The binder covers a mostly helical stretch of an M48 family metallopeptidase from Eubacteriales, together with the loop and short strand that follow it. This surface mixes nonpolar side chains with polar and charged ones.

Target sequence: MIDYKLVLSARRTLALEITDNLEVLVRAPMKLGKDKIDDFVVSHYDWIEKHMEKARIRQEKYPEPDDAEIRELIIKAKQYLPVRTVHFAELMGLKPRHVKITSAQKRLGSCSGKNGICFSWRLMRYPEAAIDYVIVHELAHIEHKNHGKLFYNRIEEILPDFRERRAALR

Starting nanobody (VHH): QVQLQESGGGLVQAGGSLRLSCKASGIIFSSYFMTWYRQAPGKERELVALIGRKGLIYTVDSVKGRFTISRDNVQNTVYLEMNNLKPEDTAVYYCNADNMDSGREYWGQGTQVTVSS

Folding the sequences together gives this model.
């Protein structure tokens, strides 16, 4: 049986994730029995192994930064990301509600339903071409809320080489 | 020859106001992103506010609602209106012009803002 951490809450569904410490985390409804939670984990064993390996490879490629490196990345993020976001927003004819820098570990960027844009300072460890792709990606969500053809067509209008840029995030 | 000349700094009491100006010469001003940075003693330079070529504005949270950036493309001048000043706003304020297309970037000499209790 795979060891896992369990977080119970007022949710309706089971969720499975791999933490930054390479641990299996299960989020489950408070009233769900342990046997059903165990069955959920066992039934997703292939997913767990695949995503543990992906996480291990990513951690070797991008080891956790120390405090000094974190401070440098935050400084770079605060200087680069607002400027580049305004640049692309003006090119695209868009007006984000805000641009904020966060410490998010799993998402490099996000766009809220109210068009607030956030970027993780971890984004600054990637090449500028990849950073600019993430910026345009989140701005495109102001117009297109899903990852359909219109969404990617919009990104391609701004960054014709977006596929190469996206590949550099891996 | 490119010049960015800041003015409007000085000493004010907390709660006071200042208006910084940065007049540009030797560039096509309307094609530049204009940014105000500041640097307090012993601290790293930080972005305060920026205004894009089409007028889109970004202001850092610490000064949002108190500082307003604007530009006048006829006068080739960017402004920073600073209201409700606090001692922690004490710094040298720098004007920056950046043409994203050409990669040319210029800095002013800076103007001192001092906010006393």
């Amino acid at each position: 049986m795979i060891d896992y951490k369990l977080v119970l809450s007022a949710r309706r569904t089971l969720a499975l994730e791999i933490t930054d410490n390479l641990e299996v985390l299960v989020r489950a409804p408070m009233k769900l029995g342990k046997d059903k939670i165990d069955d959920f984990v066992v039934s997703h064993y292939d997913w767990i192994e695949k995503h543990m390996e992906k996480a291990r490879i990513r951690q070797e490629k991008y080891p956790e930064p120390d405090d000094a490196e974190i401070r440098e990345l935050i400084i770079k993020a605060k200087q680069y990301l607002p400027v580049r976001t305004v640049h692309f927003a003006e090119l695209m004819g868009l007006k984000p509600r805000h641009v904020k820098i966060t410490s998010a570990q799993k998402r490099l960027g996000s766009c809220s339903g109210k068009n607030g844009i956030c970027f993780s300072w971890r984004l600054m460890r990637y090449p500028e071409a990849a950073i600019d792709y993430v910026i345009v990606h989140e701005l495109a969500h102001i117009e297109h809320k899903n990852h359909g053809k219109l969404f990617y067509n919009r990104i391609e209008e701004i960054l014709p080489d977006f596929r190469e840029r996206r590949a550099a995030l891996r | 020859q490119v010049q960015l000349q800041e003015s409007g700094g000085g000493l004010v009491q907390a709660g006071g106001s200042l208006r910084l100006s940065c007049k540009a010469s030797g560039i096509i001003f309307s094609s530049y992103f204009m940014t105000w940075y500041r640097q307090a003693p012993g601290k790293e330079r930080e972005l305060v506010a920026l205004i894009g070529r089409k007028g889109l504005i970004y202001t850092v949270d610490s000064v949002k609602g108190r500082f307003t950036i604007s530009r006048d493309n006829v006068q080739n001048t960017v402004y920073l209106e600073m209201n409700n000043l606090k001692p922690e706003d004490t710094a040298v304020y720098y004007c920056n012009a950046d043409n994203m297309d050409s990669g040319r970037e210029y800095w002013g000499q800076g103007t001192q803002v001092t906010v006393s209790s």

Structures and effects on binding all come from prediction, and none from a laboratory test. Numbering runs sequentially along each chain rather than by an antibody scheme.

At the start, the binder's CDR2 supplies much of the interface. L50 rests on target P82, V83 and V86, L56 on target V86, E90 and K95, and Y58 on target P82 and V99. The backbone from R53 to L56 hydrogen-bonds to target E90. F33 in CDR1 and M100 in CDR3 both meet target H87, while framework E44 and R45 reach target I75 and Q79. Each trial makes replacements in the binder and is compared with the incumbent, the best design so far.

Trial 1, G52R/Y58E, ranks far worse than the starting design. G52 only grazes target V86 and E90, and Y58 covers a nonpolar patch. The variant cannot be placed reliably on the target. Crowding by arginine or an acid in place of the ring could each be responsible.

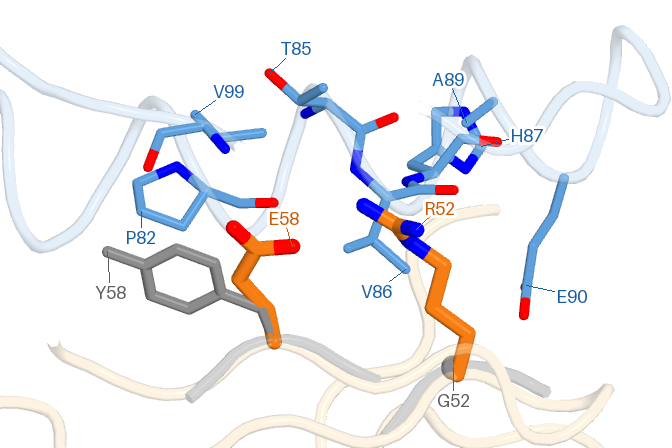
G52R/Y58E laid onto the earlier pose near target P82, V86, E90 and V99, with old side chains gray, new ones orange and target residues blue. Each close-up shows one of several predicted models, with close polar atoms joined by dashes; only those that persist from model to model count as bonds in the text.

In trial 2, F33P/Y58H, the modelled interaction gets much weaker, and the binding mode becomes uncertain. Proline removes the ring lying against target V86 and H87 and restricts the backbone, while histidine offers target P82 and V99 a smaller, more polar ring. Their effects cannot be separated.

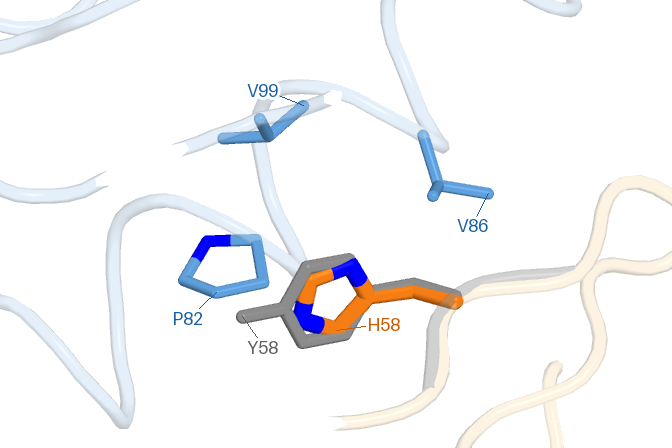
Y58H laid onto the earlier pose beside target P82, V86 and V99.

Trial 3, F33L/L50H, is expected to be a much weaker binder. L33 keeps target H87 but loses V86, and H50 keeps target V83 and V86 but loses P82. Thinner coverage of the helix's nonpolar face is a plausible cause.

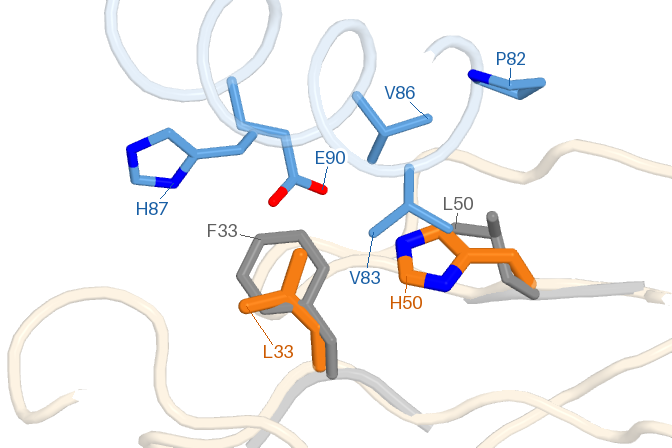
F33L/L50H with target P82, V83, V86 and H87.

G52Y, in trial 4, ranks far worse. Glycine sits close to target V86 and E90 with no side chain, and tyrosine leaves the model without a dependable arrangement. The position probably lacks room for a large residue, which would also fit trial 1.

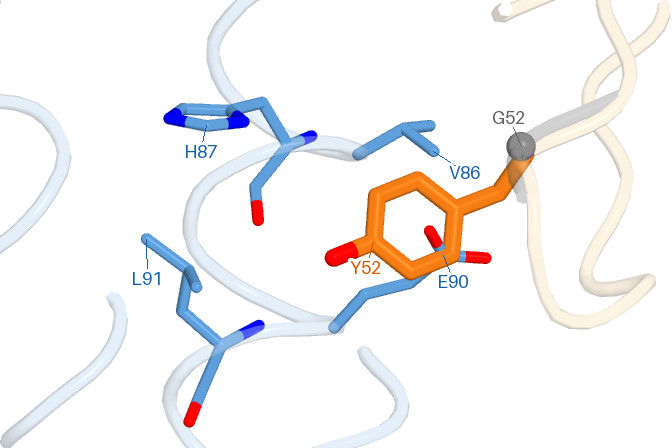
G52Y laid onto the earlier pose near target V86, H87 and E90.

With L56P in trial 5, the modelled interaction gets far weaker, and no placement is convincing. Leucine contributes both side-chain packing and a backbone hydrogen bond to target E90. Proline has no amide hydrogen to donate and may also distort the CDR2 turn.

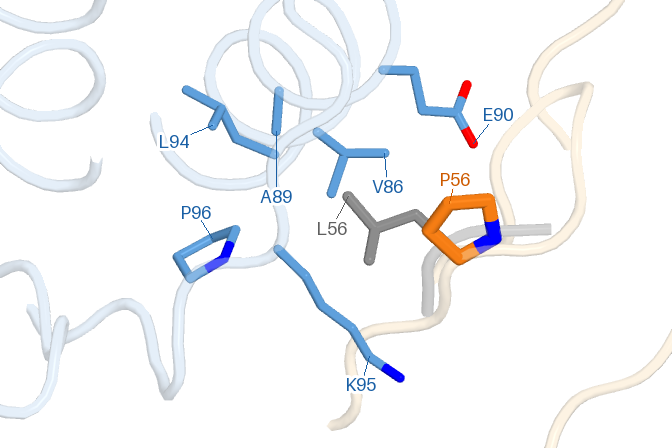
L56P laid onto the earlier pose beside target V86, E90 and K95.

Trial 6 tests R53A/G55S, which ranks far worse and has no trustworthy bound structure. Both original residues bond to target E90 through their backbone. Alanine and serine could in principle do the same, so the contacts alone do not explain the loss, though the turn may need glycine's flexibility.

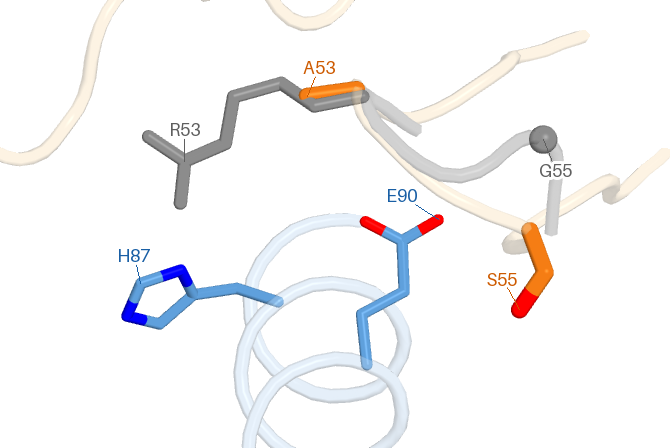
R53A/G55S laid onto the earlier pose near target H87 and E90.

F33W/G52H, trial 7, is expected to be a much weaker binder, and its position on the target is unresolved. Both replacements add bulk next to target V86. Crowding at position 52 would agree with G52Y, so tryptophan cannot be judged separately.

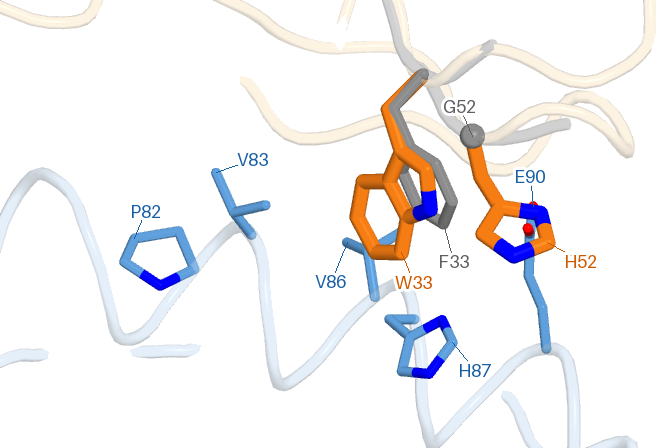
F33W/G52H laid onto the earlier pose near target V86, H87 and E90.

In trial 8, K54R/L56F ranks far worse. K54 lies against target E90 and hydrogen-bonds with it, and L56 touches the same glutamate. The variant's contacts are too uncertain to interpret, but larger side chains may disturb this closely fitted turn even though the positive charge is kept.

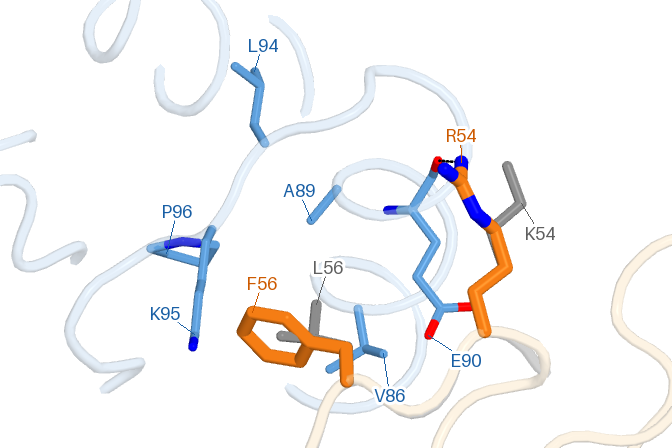
K54R/L56F with target V86, A89, E90 and K95.

The modelled interaction gets much weaker in trial 9, L50R/Y58I, with no reliable docking. Arginine brings a long, charged side chain to leucine's place over target P82, V83 and V86, likely a poor match. Isoleucine simultaneously removes the neighbouring ring.

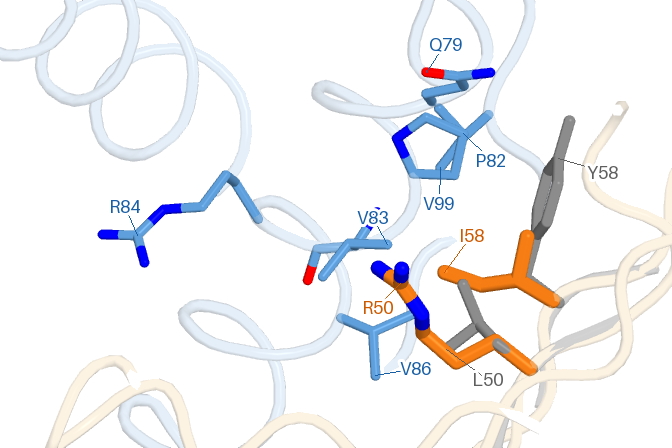
L50R/Y58I laid onto the earlier pose near target P82, V83, V86 and V99.

Trial 10, F33H, ranks far better and becomes the incumbent. Phenylalanine touches target V86 and H87, whereas histidine lies against H87 and adds a hydrogen bond to it. Binder M100 also gains contact with target R84. A compact ring with polar nitrogens seems to suit the target histidine better than a purely nonpolar one.

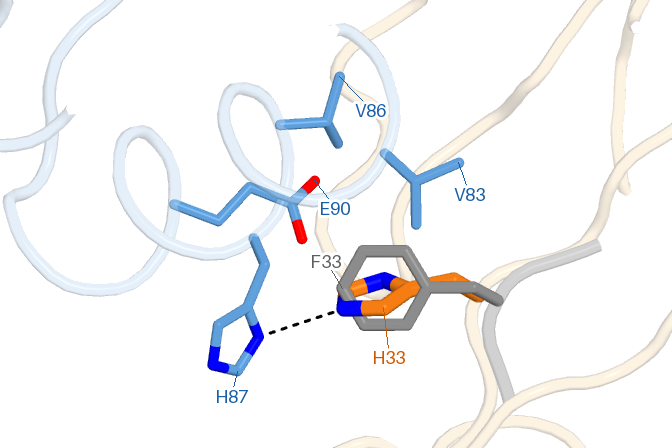
F33H with target V83, V86, H87 and E90.

Trial 11 adds M100I/E105Q and is expected to be a stronger binder, so both replacements join F33H in the incumbent. M100 touches target V83, R84 and H87, but I100 touches only H87. Neither E105 nor Q105 holds a steady contact with the target. The contacts do not explain the gain, which could come from either the less flexible isoleucine or the removed charge.

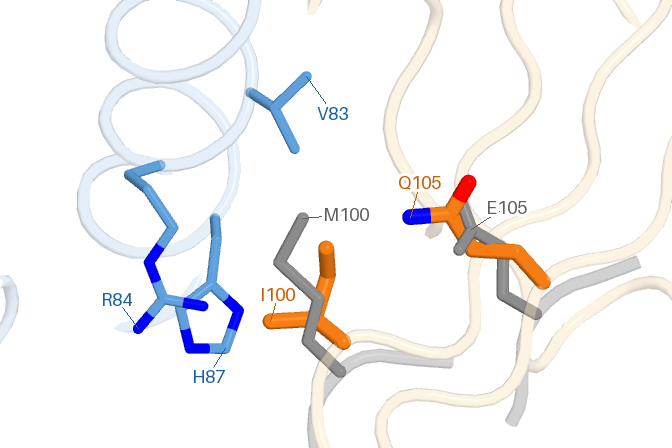
M100I/E105Q with target V83, R84 and H87.

R53H/Y58I, in trial 12, ranks about level with the incumbent and is not kept. H53 preserves the backbone bond to target E90. I58 gives up tyrosine's packing and only brushes target V86, P96, H98 and V99. Elsewhere, binder H33 meets target V83, binder L47 meets target P82, and binder Y37 bonds to the backbone of target Q79, perhaps in compensation. This tolerance suggests that L50R was the larger problem in trial 9, although the backgrounds differ.

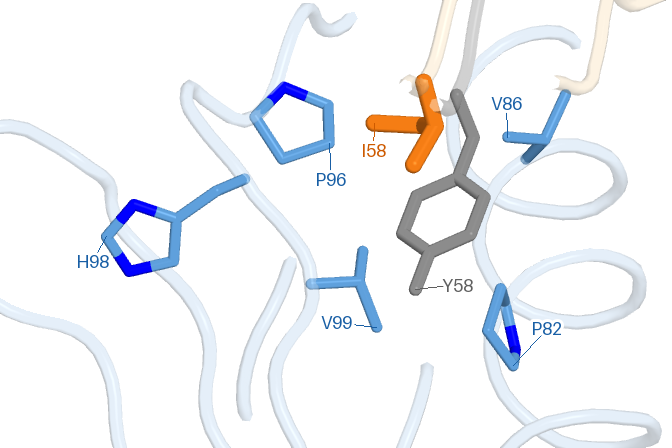
Y58I with target P82, V86, P96, H98 and V99.

In trial 13, L56I/D101F, the modelled interaction gets weaker. I56 retains target V86 and E90, including the backbone bond, but trades K95 for A89. In CDR3, F101 settles against target H87, which aspartate hardly reaches. The added contact brings no net benefit, and either replacement could carry the cost.

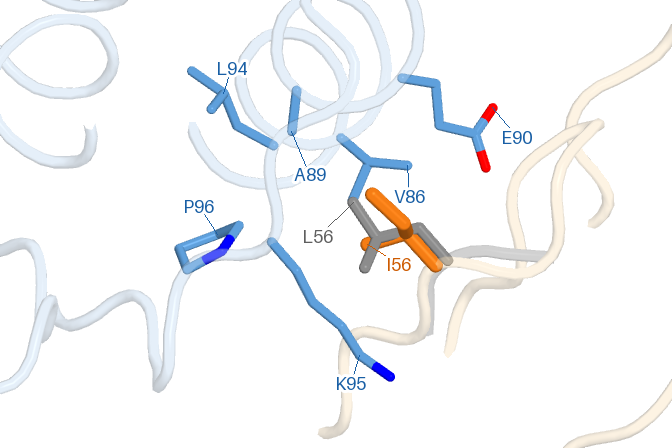
L56I with target V86, A89, E90 and K95.

Trial 14, L56D, is expected to be a far weaker binder. Aspartate keeps the backbone bond and forms a salt bridge with target K95, and binder I100 picks up target V83. However, D56 loses target V86 and places a negative charge beside target E90. Repulsion and lost nonpolar packing apparently outweigh the salt bridge.

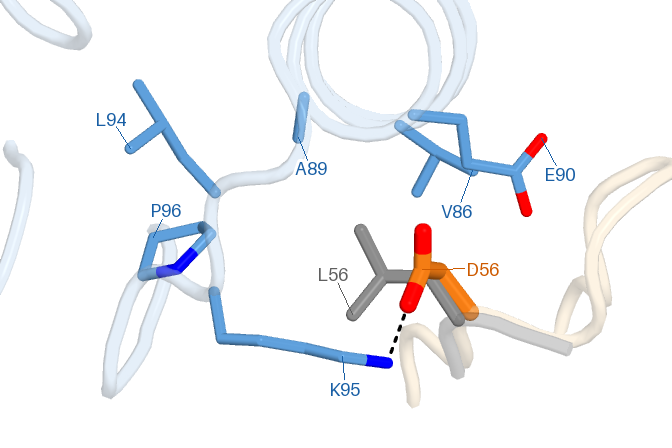
L56D with target V86, E90 and K95.

L50F ranks far worse in trial 15, and the model finds no secure fit. Phenylalanine is nonpolar like leucine, but probably too large or rigid for the space over target P82, V83 and V86. Shape seems to matter here as well as hydrophobicity.

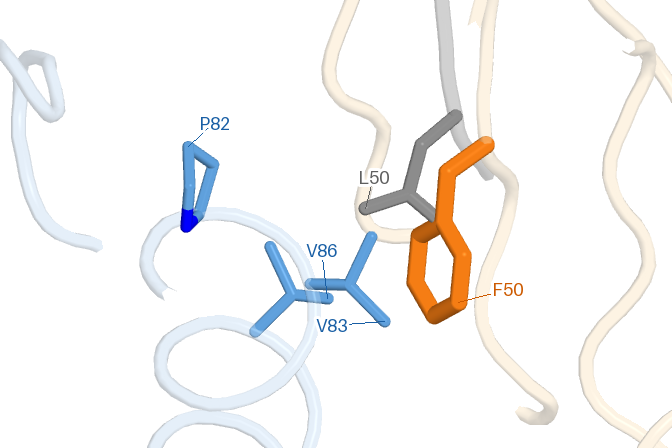
L50F with target P82, V83 and V86.

With Y58Q in trial 16, the modelled interaction gets weaker. Glutamine touches target V86 and H98 and hydrogen-bonds to the backbone of target P96 and V99. It leaves target P82, and binder K54 loses its bond to the backbone of target E90. The new polar contacts seem not to repay these losses.

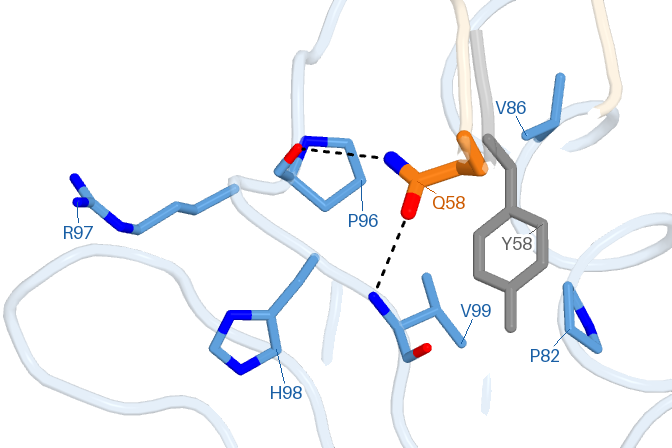
Y58Q with target P82, V86, P96, H98 and V99.

Trial 17 tries L56F on its own, and it ranks worse. The ring keeps leucine's contacts and backbone bond while adding target A89 and P96. Nothing lost accounts for the drop, though the larger side chain may fit less comfortably.

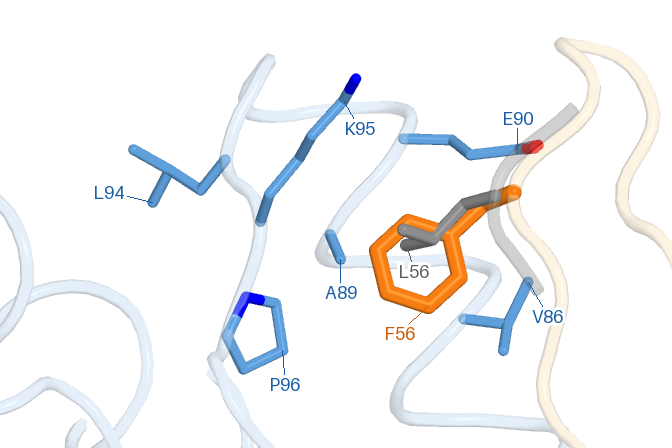
L56F with target V86, A89, E90, K95 and P96.

K54H/Y58H, trial 18, is expected to be a weaker binder. H58 still lies against target P82 and V99. H54 still touches target E90 and bonds to it through its own backbone, but loses lysine's bond to the target backbone. That loss, also seen in trial 16, may contribute, as may the smaller ring at position 58.

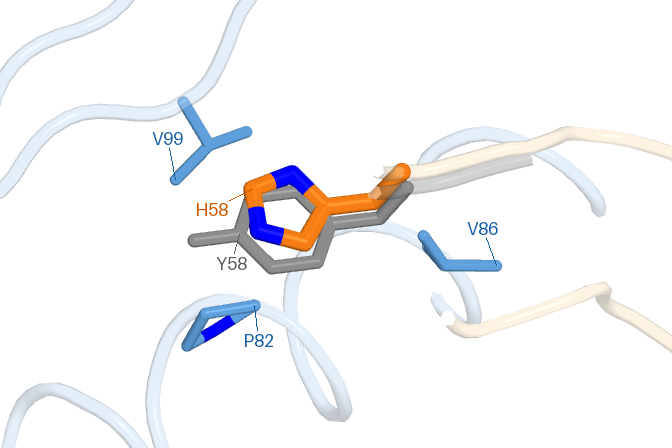
Y58H with target P82, V86 and V99.

The best design overall is the incumbent from trial 11, F33H/M100I/E105Q. It ranks far better than the start, and its interface is predicted with confidence.

Final sequence: QVQLQESGGGLVQAGGSLRLSCKASGIIFSSYHMTWYRQAPGKERELVALIGRKGLIYTVDSVKGRFTISRDNVQNTVYLEMNNLKPEDTAVYYCNADNIDSGRQYWGQGTQVTVSS

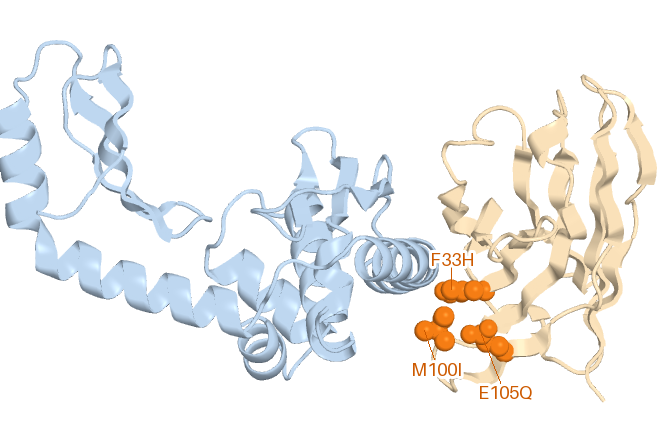
The final complex, with the target pale blue, the binder pale orange and the side chains that differ from the start as orange spheres.

Against this target, the predictions favor histidine at binder position 33, facing target H87. It is the only gain traced to a single replacement, although the final model shows its packing without the hydrogen bond seen in trial 10. I100, also against target H87, and Q105 are favored as a pair. Framework E44 and R45 keep their contacts but are untested.

In CDR2, the predictions favor leucine at 50 over target P82, V83 and V86, glycine at 52, and leucine at 56 between target V86, E90 and K95. The backbone of residues 53 to 56 should stay positioned around target E90, with K54 and G55 the safest choices. Tyrosine suits position 58, though isoleucine is tolerated alongside R53H. The things to avoid are bulk at 50 and 52, proline, an acid or a large ring at 56, and trading nonpolar packing at 56 or 58 for polar bonds.